Researcher: The target is a pentapeptide repeat-containing protein from Nostoc sp.: MGWEMTAEELVIRYDYGQRNFAGVEVIPAHGFIDLQGFNLQGINLRGSNLKSARLTGADLTDADLTGAILTSADLERAIIINASLHSANLRWANVSKANLTRTCLHHINAADASFCEARVSYLERAILANANFRGAAIDNSGLCRFGNLIWNTTMSDGTIVIGPQYGDGEGR

The starting design is an 80-residue minibinder: NKKNQEKINAVLTDFMKLMRKKAEESKKISEEEIKAEVVKLVKKHGAKMSEEEIDDLAEDLYEFHGILYEDVQEELKKKQ

In silico complex, binder last:
Amino acid sequence: MGWEMTAEELVIRYDYGQRNFAGVEVIPAHGFIDLQGFNLQGINLRGSNLKSARLTGADLTDADLTGAILTSADLERAIIINASLHSANLRWANVSKANLTRTCLHHINAADASFCEARVSYLERAILANANFRGAAIDNSGLCRFGNLIWNTTMSDGTIVIGPQYGDGEGR
Amino acid sequence: NKKNQEKINAVLTDFMKLMRKKAEESKKISEEEIKAEVVKLVKKHGAKMSEEEIDDLAEDLYEFHGILYEDVQEELKKKQ
């Protein structure tokens, strides 16, 4: 558990070729964790703590964010293609308009998160309590199947499924 | 099928009530206790679930239990 750095230090190390930041705690500088707009392709942030990080418009293509803490993070319009968010904690995160094509979202905690207008391919066994998928590019079967826990969840068409509901993997 | 899905949702409804009651008593529920209760409720409602499906549901409910517990503790603080 034992390493921390600011967003500026992380970016400097990434620019010098470092890709493994597993388990890092990114700490504020001047009150913020500012990773907005940076190229972070292929970064390994497995199990990292990115709570409240500003990742707006960041390029996380091919990133490994498995088990990362992204509570209250701002990922609006982030490019998160072909990445892993498996088991990540996205509670209260803003994932609106993000491109999550081919990204693993299995087992995420998405309670109270916004995926408005996001491009989402597929998620399984996610906690979707109070999550908002209005306008998201995911079909209704992708939210209501595959063991996702639905409770007061806003679907892509704007309807709210009160729940509780647990989607099975097949036989809809 | 739709009929079995309704039974599974009834299991969830009953379990969510239990989970909230425990959280209001400031009591957490272990994963093993959750699985035992899920098995009991599946039998009560006649839902058809494989052992693997029950294990998966119990695991997911355990994670959600932590979320609900925190929410209820915040609610209790506001009443004080």
């Amino acid at each position: 558990m034992g390493w921390e750095m600011t967003a500026e230090e992380l970016v400097i190390r990434y620019d010098y070729g470092q890709r493994n930041f597993a388990g890092v705690e990114v700490i504020p500088a001047h009150g913020f964790i500012d990773l907005q707009g940076f190229n972070l392709q292929g970064i390994n942030l497995r199990g990292s703590n990115l709570k409240s990080a500003r990742l707006t418009g960041a390029d996380l293509t091919d990133a490994d964010l498995t088990g990362a803490i992204l509570t209250s993070a701002d990922l609006e319009r982030a490019i998160i293609i072909n990445a892993s968010l498996h088991s990540a904690n996205l509670r209260w995160a803003n994932v609106s308009k993000a491109n999550l094509t081919r990204t693993c979202l299995h087992h995420i905690n998405a309670a109270d998160a916004s995926f408005c207008e996001a491009r989402v391919s597929y998620l399984e066994r996610a906690i979707l309590a109070n999550a908002n998928f209005r306008g998201a590019a995911i079909d209704n079967s992708g939210l209501c199947r595959f063991g996702n826990l639905i409770w007061n969840t806003t679907m892509s068409d704007g309807t709210i499924v009160i729940g509780p509901q647990y989607g099975d993997g097949e036989g809809r | 099928n739709k009929k079995n899905q309704e039974k599974i949702n009834a299991v969830l409804t009953d379990f969510m009530k239990l989970m909230r009651k425990k959280a209001e008593e400031s009591k957490k529920i272990s994963e093993e206790e959750i699985k035992a209760e899920v098995v009991k409720l599946v039998k009560k409602h006649g839902a058809k679930m494989s052992e693997e499906e029950i294990d998966d549901l119990a695991e997911d409910l355990y994670e959600f239990h932590g979320i609900l517990y925190e929410d209820v503790q915040e609610e209790l603080k506001k009443k004080q």

How does it sit?

Modeller: Binder helix 1 lays L12 and M16 on a patch formed by target L149, P164, Q165 and Y166. Along helix 3, binder D56, E59 and D60 form salt bridges with target R125, F64 covers a hydrophobic surface, and I67 and D71 meet target R91. All structures and binding changes here are computed, not measured.

Researcher: Suppose D60F were introduced into the binder. What would happen to its binding?

Modeller: It would probably weaken greatly. Binder D60 pairs with target R125 and hydrogen-bonds to target Y166. Phenylalanine can make neither bond, and its large ring may fit poorly there. The mutant has no reliable pose, so the starting design remains the parent, the one we build on.

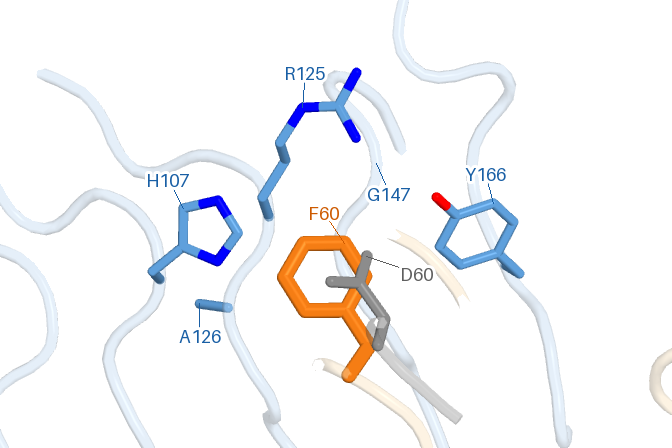
Binder D60F near target R125 and Y166, with the old side chain gray, the new one orange and target residues blue. Here and below, any dashes link polar atoms that lie close in one sampled model; a bond that most other predictions lack is treated as absent in the text.

Researcher: Does N9A+L57F+F64S push affinity up or down?

Modeller: Down, by prediction. Binder N9 touches target Q165, L57 touches target Y166, and F64 spans target I127, A129, L149 and W151. A small, polar serine could leave that surface uncovered, but the mutant's placement is uncertain and the substitutions cannot be separated.

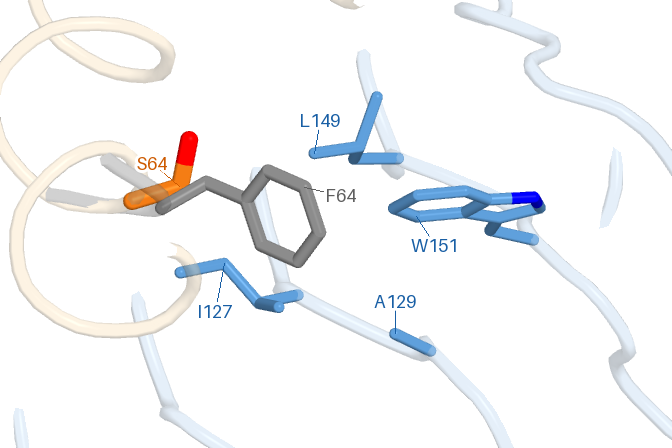
F64S, overlaid on the parent's pose, with target I127, A129, L149 and W151.

Researcher: If L12I were made, would binding suffer?

Modeller: Yes, it is predicted to suffer. Binder L12 nestles against target P164, Q165 and Y166, and no dependable pose emerges with isoleucine. Both side chains are hydrophobic, but isoleucine branches nearer the backbone, so I infer that shape matters here.

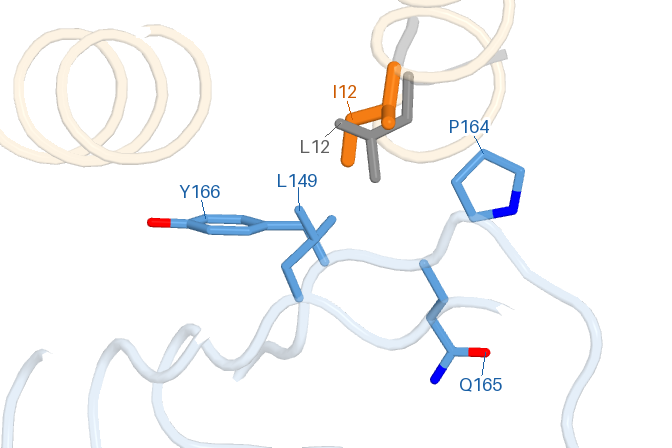
L12I beside target P164, Q165 and Y166.

Researcher: In what direction, if any, would N9V+D60L+I67H move binding?

Modeller: Sharply downward, in the model. In the parent, N9 meets target Q165, D60 bonds to target R125 and Y166, and I67 rests on target R91 and A111. Leucine gives up those bonds, and histidine puts a polar ring at a nonpolar contact. Without a trustworthy pose, the cause stays open.

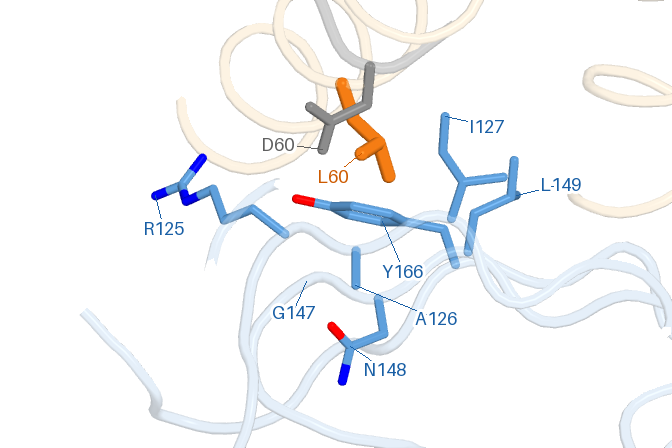
D60L among target R125, I127, L149 and Y166.

Researcher: Suppose the binder carried E59M. What would happen?

Modeller: Predicted binding would weaken. Binder E59 forms a salt bridge with target R125, which neutral methionine cannot keep. That plausibly explains the decline, though the mutant cannot be placed with confidence.

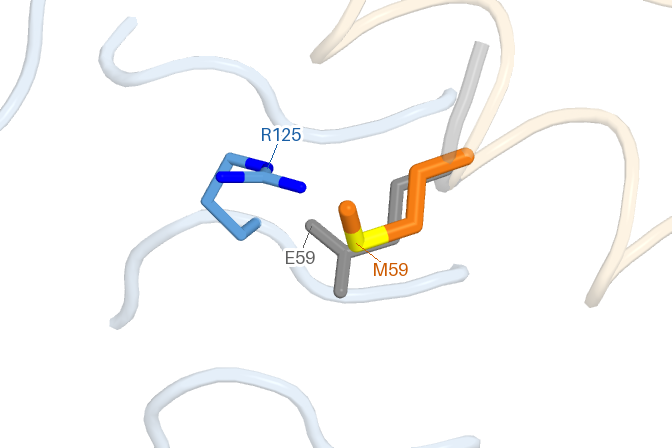
E59M beside target R125.

Researcher: I'd welcome your opinion on whether M16I+I34V+I67V pushes affinity up or down.

Modeller: Up, by a large predicted margin, and this mutant becomes the parent. At binder position 16, isoleucine keeps target P164 and trades target L149 for W151. Binder V67 holds the same partners as I67, target R91 and A111, while position 34 makes no lasting target contact either way. Binder E63 also gains a hydrogen bond to target N109. More compact side chains may let the helices seat better, but no single substitution can take the credit.

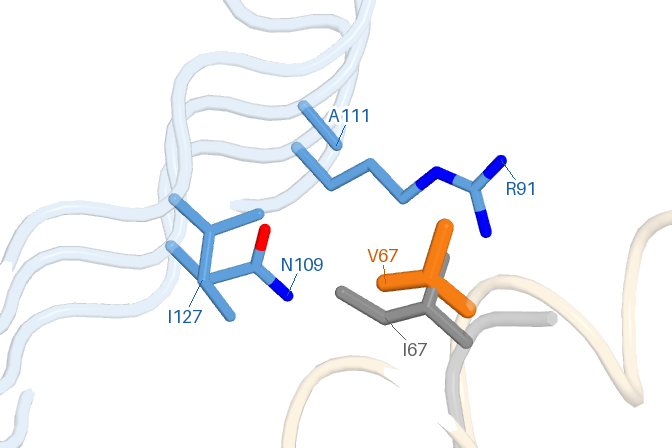
I67V near target R91, N109 and A111.

Researcher: If Q5L+N9D+L68Y were made, would binding suffer?

Modeller: Yes, severely, according to the prediction. Binder Q5 hydrogen-bonds to the backbone of target Y166 and touches target D168, N9 meets target Q165, and L68 lies against target W151. Leucine's side chain cannot hydrogen-bond, aspartate may be repelled by D168, and tyrosine may crowd W151. These remain guesses, since the bound arrangement is unresolved.

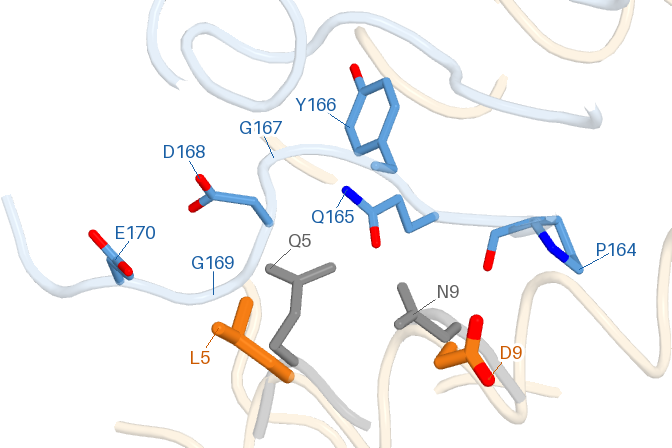
N9D and Q5L, overlaid on the parent's pose, with target Q165, Y166 and D168.

Researcher: Which way, if any, would N9Q+L57N+L61K move binding?

Modeller: Steeply downward, as computed, with no credible pose. Binder N9 and L57 contact target Q165 and Y166 respectively, and L61 only grazes target L149. Replacing both leucines with polar or charged residues probably erodes the binder's hydrophobic face, although the longer glutamine could also contribute.

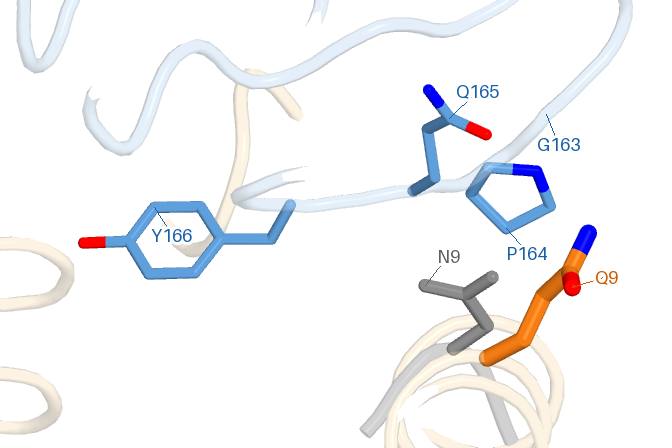
N9Q, overlaid on the parent's pose, with target P164, Q165 and Y166.

Researcher: Suppose N1D+E59K+L68P were introduced. How would binding fare?

Modeller: It is expected to weaken greatly. Binder N1 has no steady partner on the target, but E59K turns an attraction to target R125 into a likely repulsion. L68P replaces the leucine against target W151 with a residue that can distort helix 3. Either could matter, and the model settles on no clear complex.

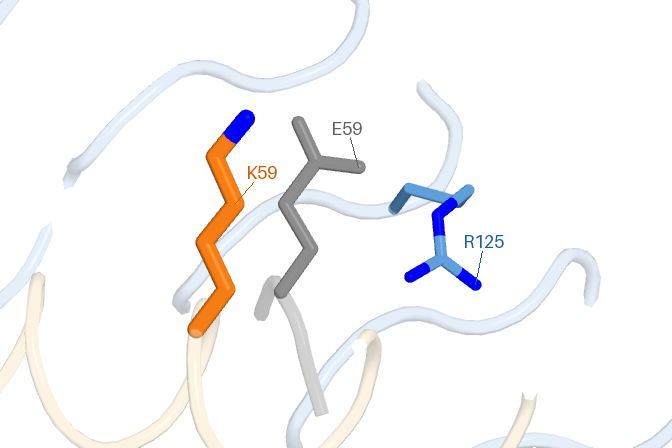
E59K beside target R125.

Researcher: Would you say L57Y pushes affinity up or down?

Modeller: Up, the model says, making this the new parent. Tyrosine lies against target Y166 as leucine does, and its ring may offer that aromatic neighbour a broader surface. Elsewhere, binder L12 exchanges target Y166 for L149, and binder E63 loses its hydrogen bond to target N109, so that bond appears dispensable.

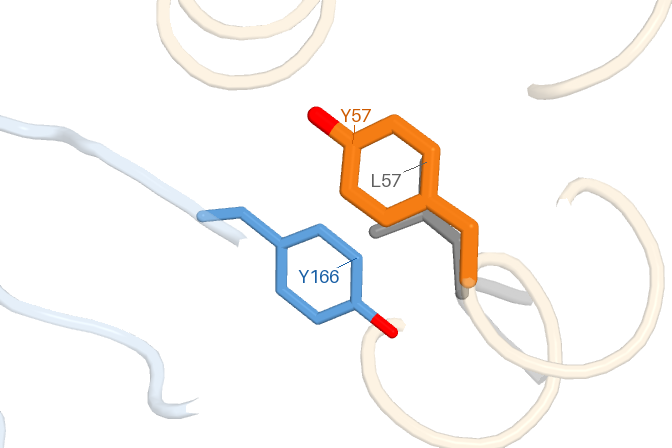
L57Y beside target Y166.

Researcher: If L12V were made, would binding suffer?

Modeller: Yes, the predicted loss is large. Binder L12 reaches target L149, P164 and Q165, whereas valine keeps P164, picks up Y166 and loses the others. Binder E63 regains its bond to target N109 without rescuing the mutant. Together with L12I, this suggests the site prefers leucine's reach and shape to a beta-branched side chain, which also suits a helix less well.

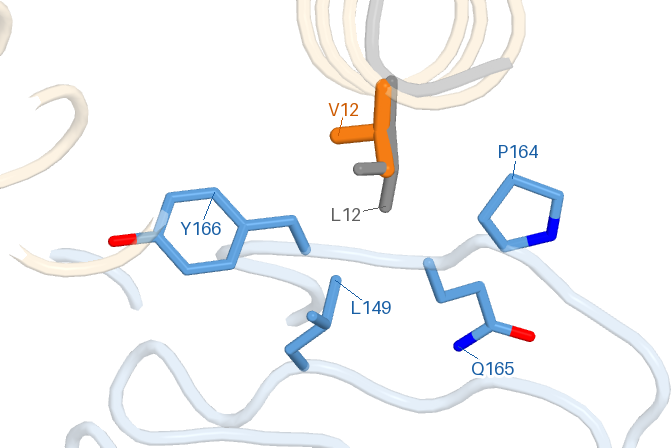
L12V among target L149, P164, Q165 and Y166.

Researcher: In what direction, if any, would Y57D+L68Y+D71Y move binding?

Modeller: Far downward, by prediction. The binder gives up its ring against target Y166, puts more bulk beside target W151, and loses the salt bridge from D71 to target R91. Removing D71's charge from near the acidic target D112 evidently does not compensate. The new contacts are too uncertain to apportion blame.

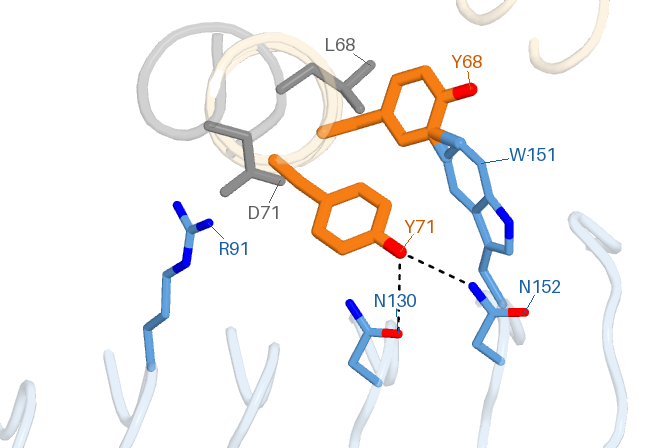
D71Y and L68Y near target R91 and W151.

Researcher: Suppose K17P+D60I+E74M were introduced. What would happen to binding?

Modeller: It would likely improve, and this mutant becomes the parent. Binder I60 loses aspartate's salt bridge and hydrogen bond, yet still touches target R125 and Y166 and adds target I127. Binder M74 reaches target W92, where glutamate has no steady contact. New hydrophobic packing may outweigh the lost bonds, though neither substitution is isolated. Position 17 stays off the interface, and the contacts do not explain why helix 1 tolerates proline.

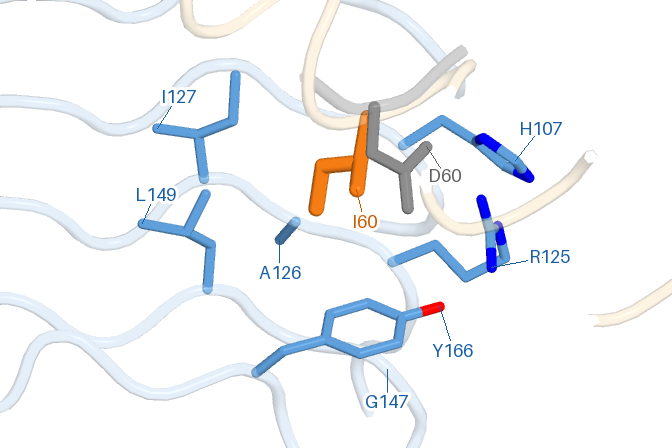
D60I among target R125, I127 and Y166.

Researcher: What is your view of E52R: affinity up or down?

Modeller: Neither direction, it seems from the prediction. Binder position 52 has no persistent target contact with either charge, which may be why the reversal matters little. Binder D56 loses its backbone hydrogen bond to target R125 at no evident cost. The parent stays, with E52.

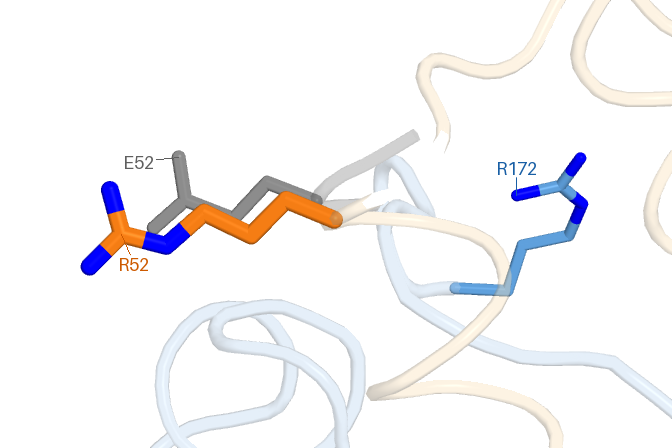
E52R with target R172.

Researcher: If I16F+E52D+Y57L were made, would binding suffer?

Modeller: Yes, modelled binding suffers. Binder F16 keeps target W151 and P164 and adds L149, D52 stays off the interface, and L57 still meets target Y166. Binder L12 and I60 gain contacts too, while D56 loses its backbone bond to target R125, so extra contacts need not mean a better fit. Undoing L57Y, which helps on its own, is a reasonable suspect, but phenylalanine's bulk may share the blame.

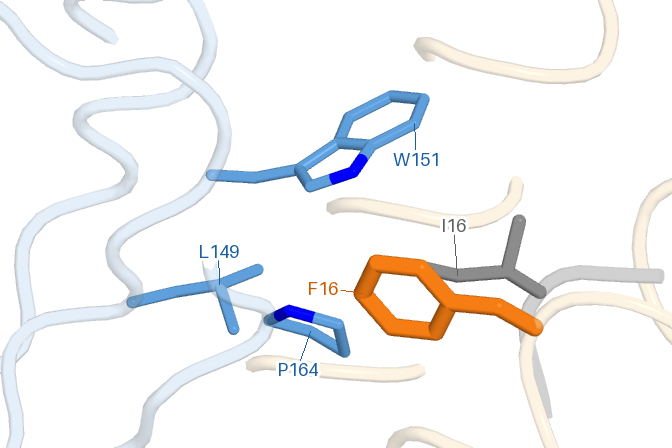
I16F among target L149, W151 and P164.

Researcher: Where, if anywhere, would I8Y+I60L+V67Q move binding?

Modeller: Strongly downward, as computed. Binder I8 only brushes target Y166, while Y8 lies against both Y166 and D168. However, binder L60 trades target R125 for L149, and Q67 loses valine's contact with target A111 and its backbone hydrogen bond to target R91. The binder also loses D56's backbone bond to R125, L68's contact with target W151 and E70's salt bridge to R91. I infer that helix 3 sits less snugly, without knowing which substitution is responsible.

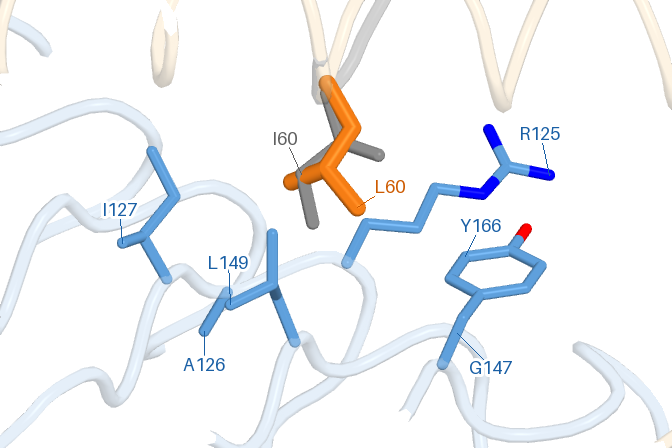
I60L among target R125, I127, L149 and Y166.

Researcher: Which design comes out best overall?

Modeller: The one carrying M16I+K17P+I34V+L57Y+D60I+I67V+E74M. It is predicted to bind far better than the start, with a confidently modelled interface.

Its sequence is: NKKNQEKINAVLTDFIPLMRKKAEESKKISEEEVKAEVVKLVKKHGAKMSEEEIDDYAEILYEFHGVLYEDVQMELKKKQ

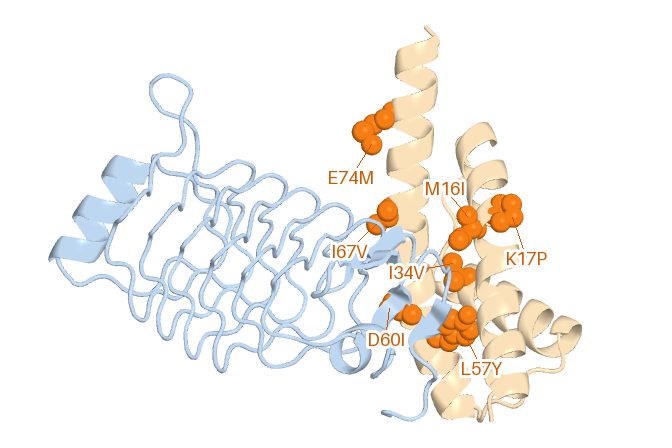
The whole final complex, with the target pale blue, the binder pale orange and side chains that differ from the start as orange spheres.

Researcher: What does this target want from a binder?

Modeller: The predictions favor a hydrophobic face with closely fitted shapes. The clearest evidence is for leucine at binder position 12, against target L149, P164 and Q165, and tyrosine at 57, against target Y166. Binder F64 covers the central patch, flanked by compact I16, I60 and V67, with L68 on target W151 and M74 on target W92. Support for those comes only from combined substitutions.

Around that face, they favor acidic binder residues opposite the target's arginines: D56 and E59 at R125, and E70 and D71 at R91. The amides of binder Q5 and N9 hydrogen-bond to the backbone of target Y166.

They argue against beta-branching at binder position 12, phenylalanine at 60 and removing the negative charge at 59. Less directly, they disfavor leucine at 60, small polar residues at 57 or 64, larger polar ones at 67, and tyrosine or proline at 68.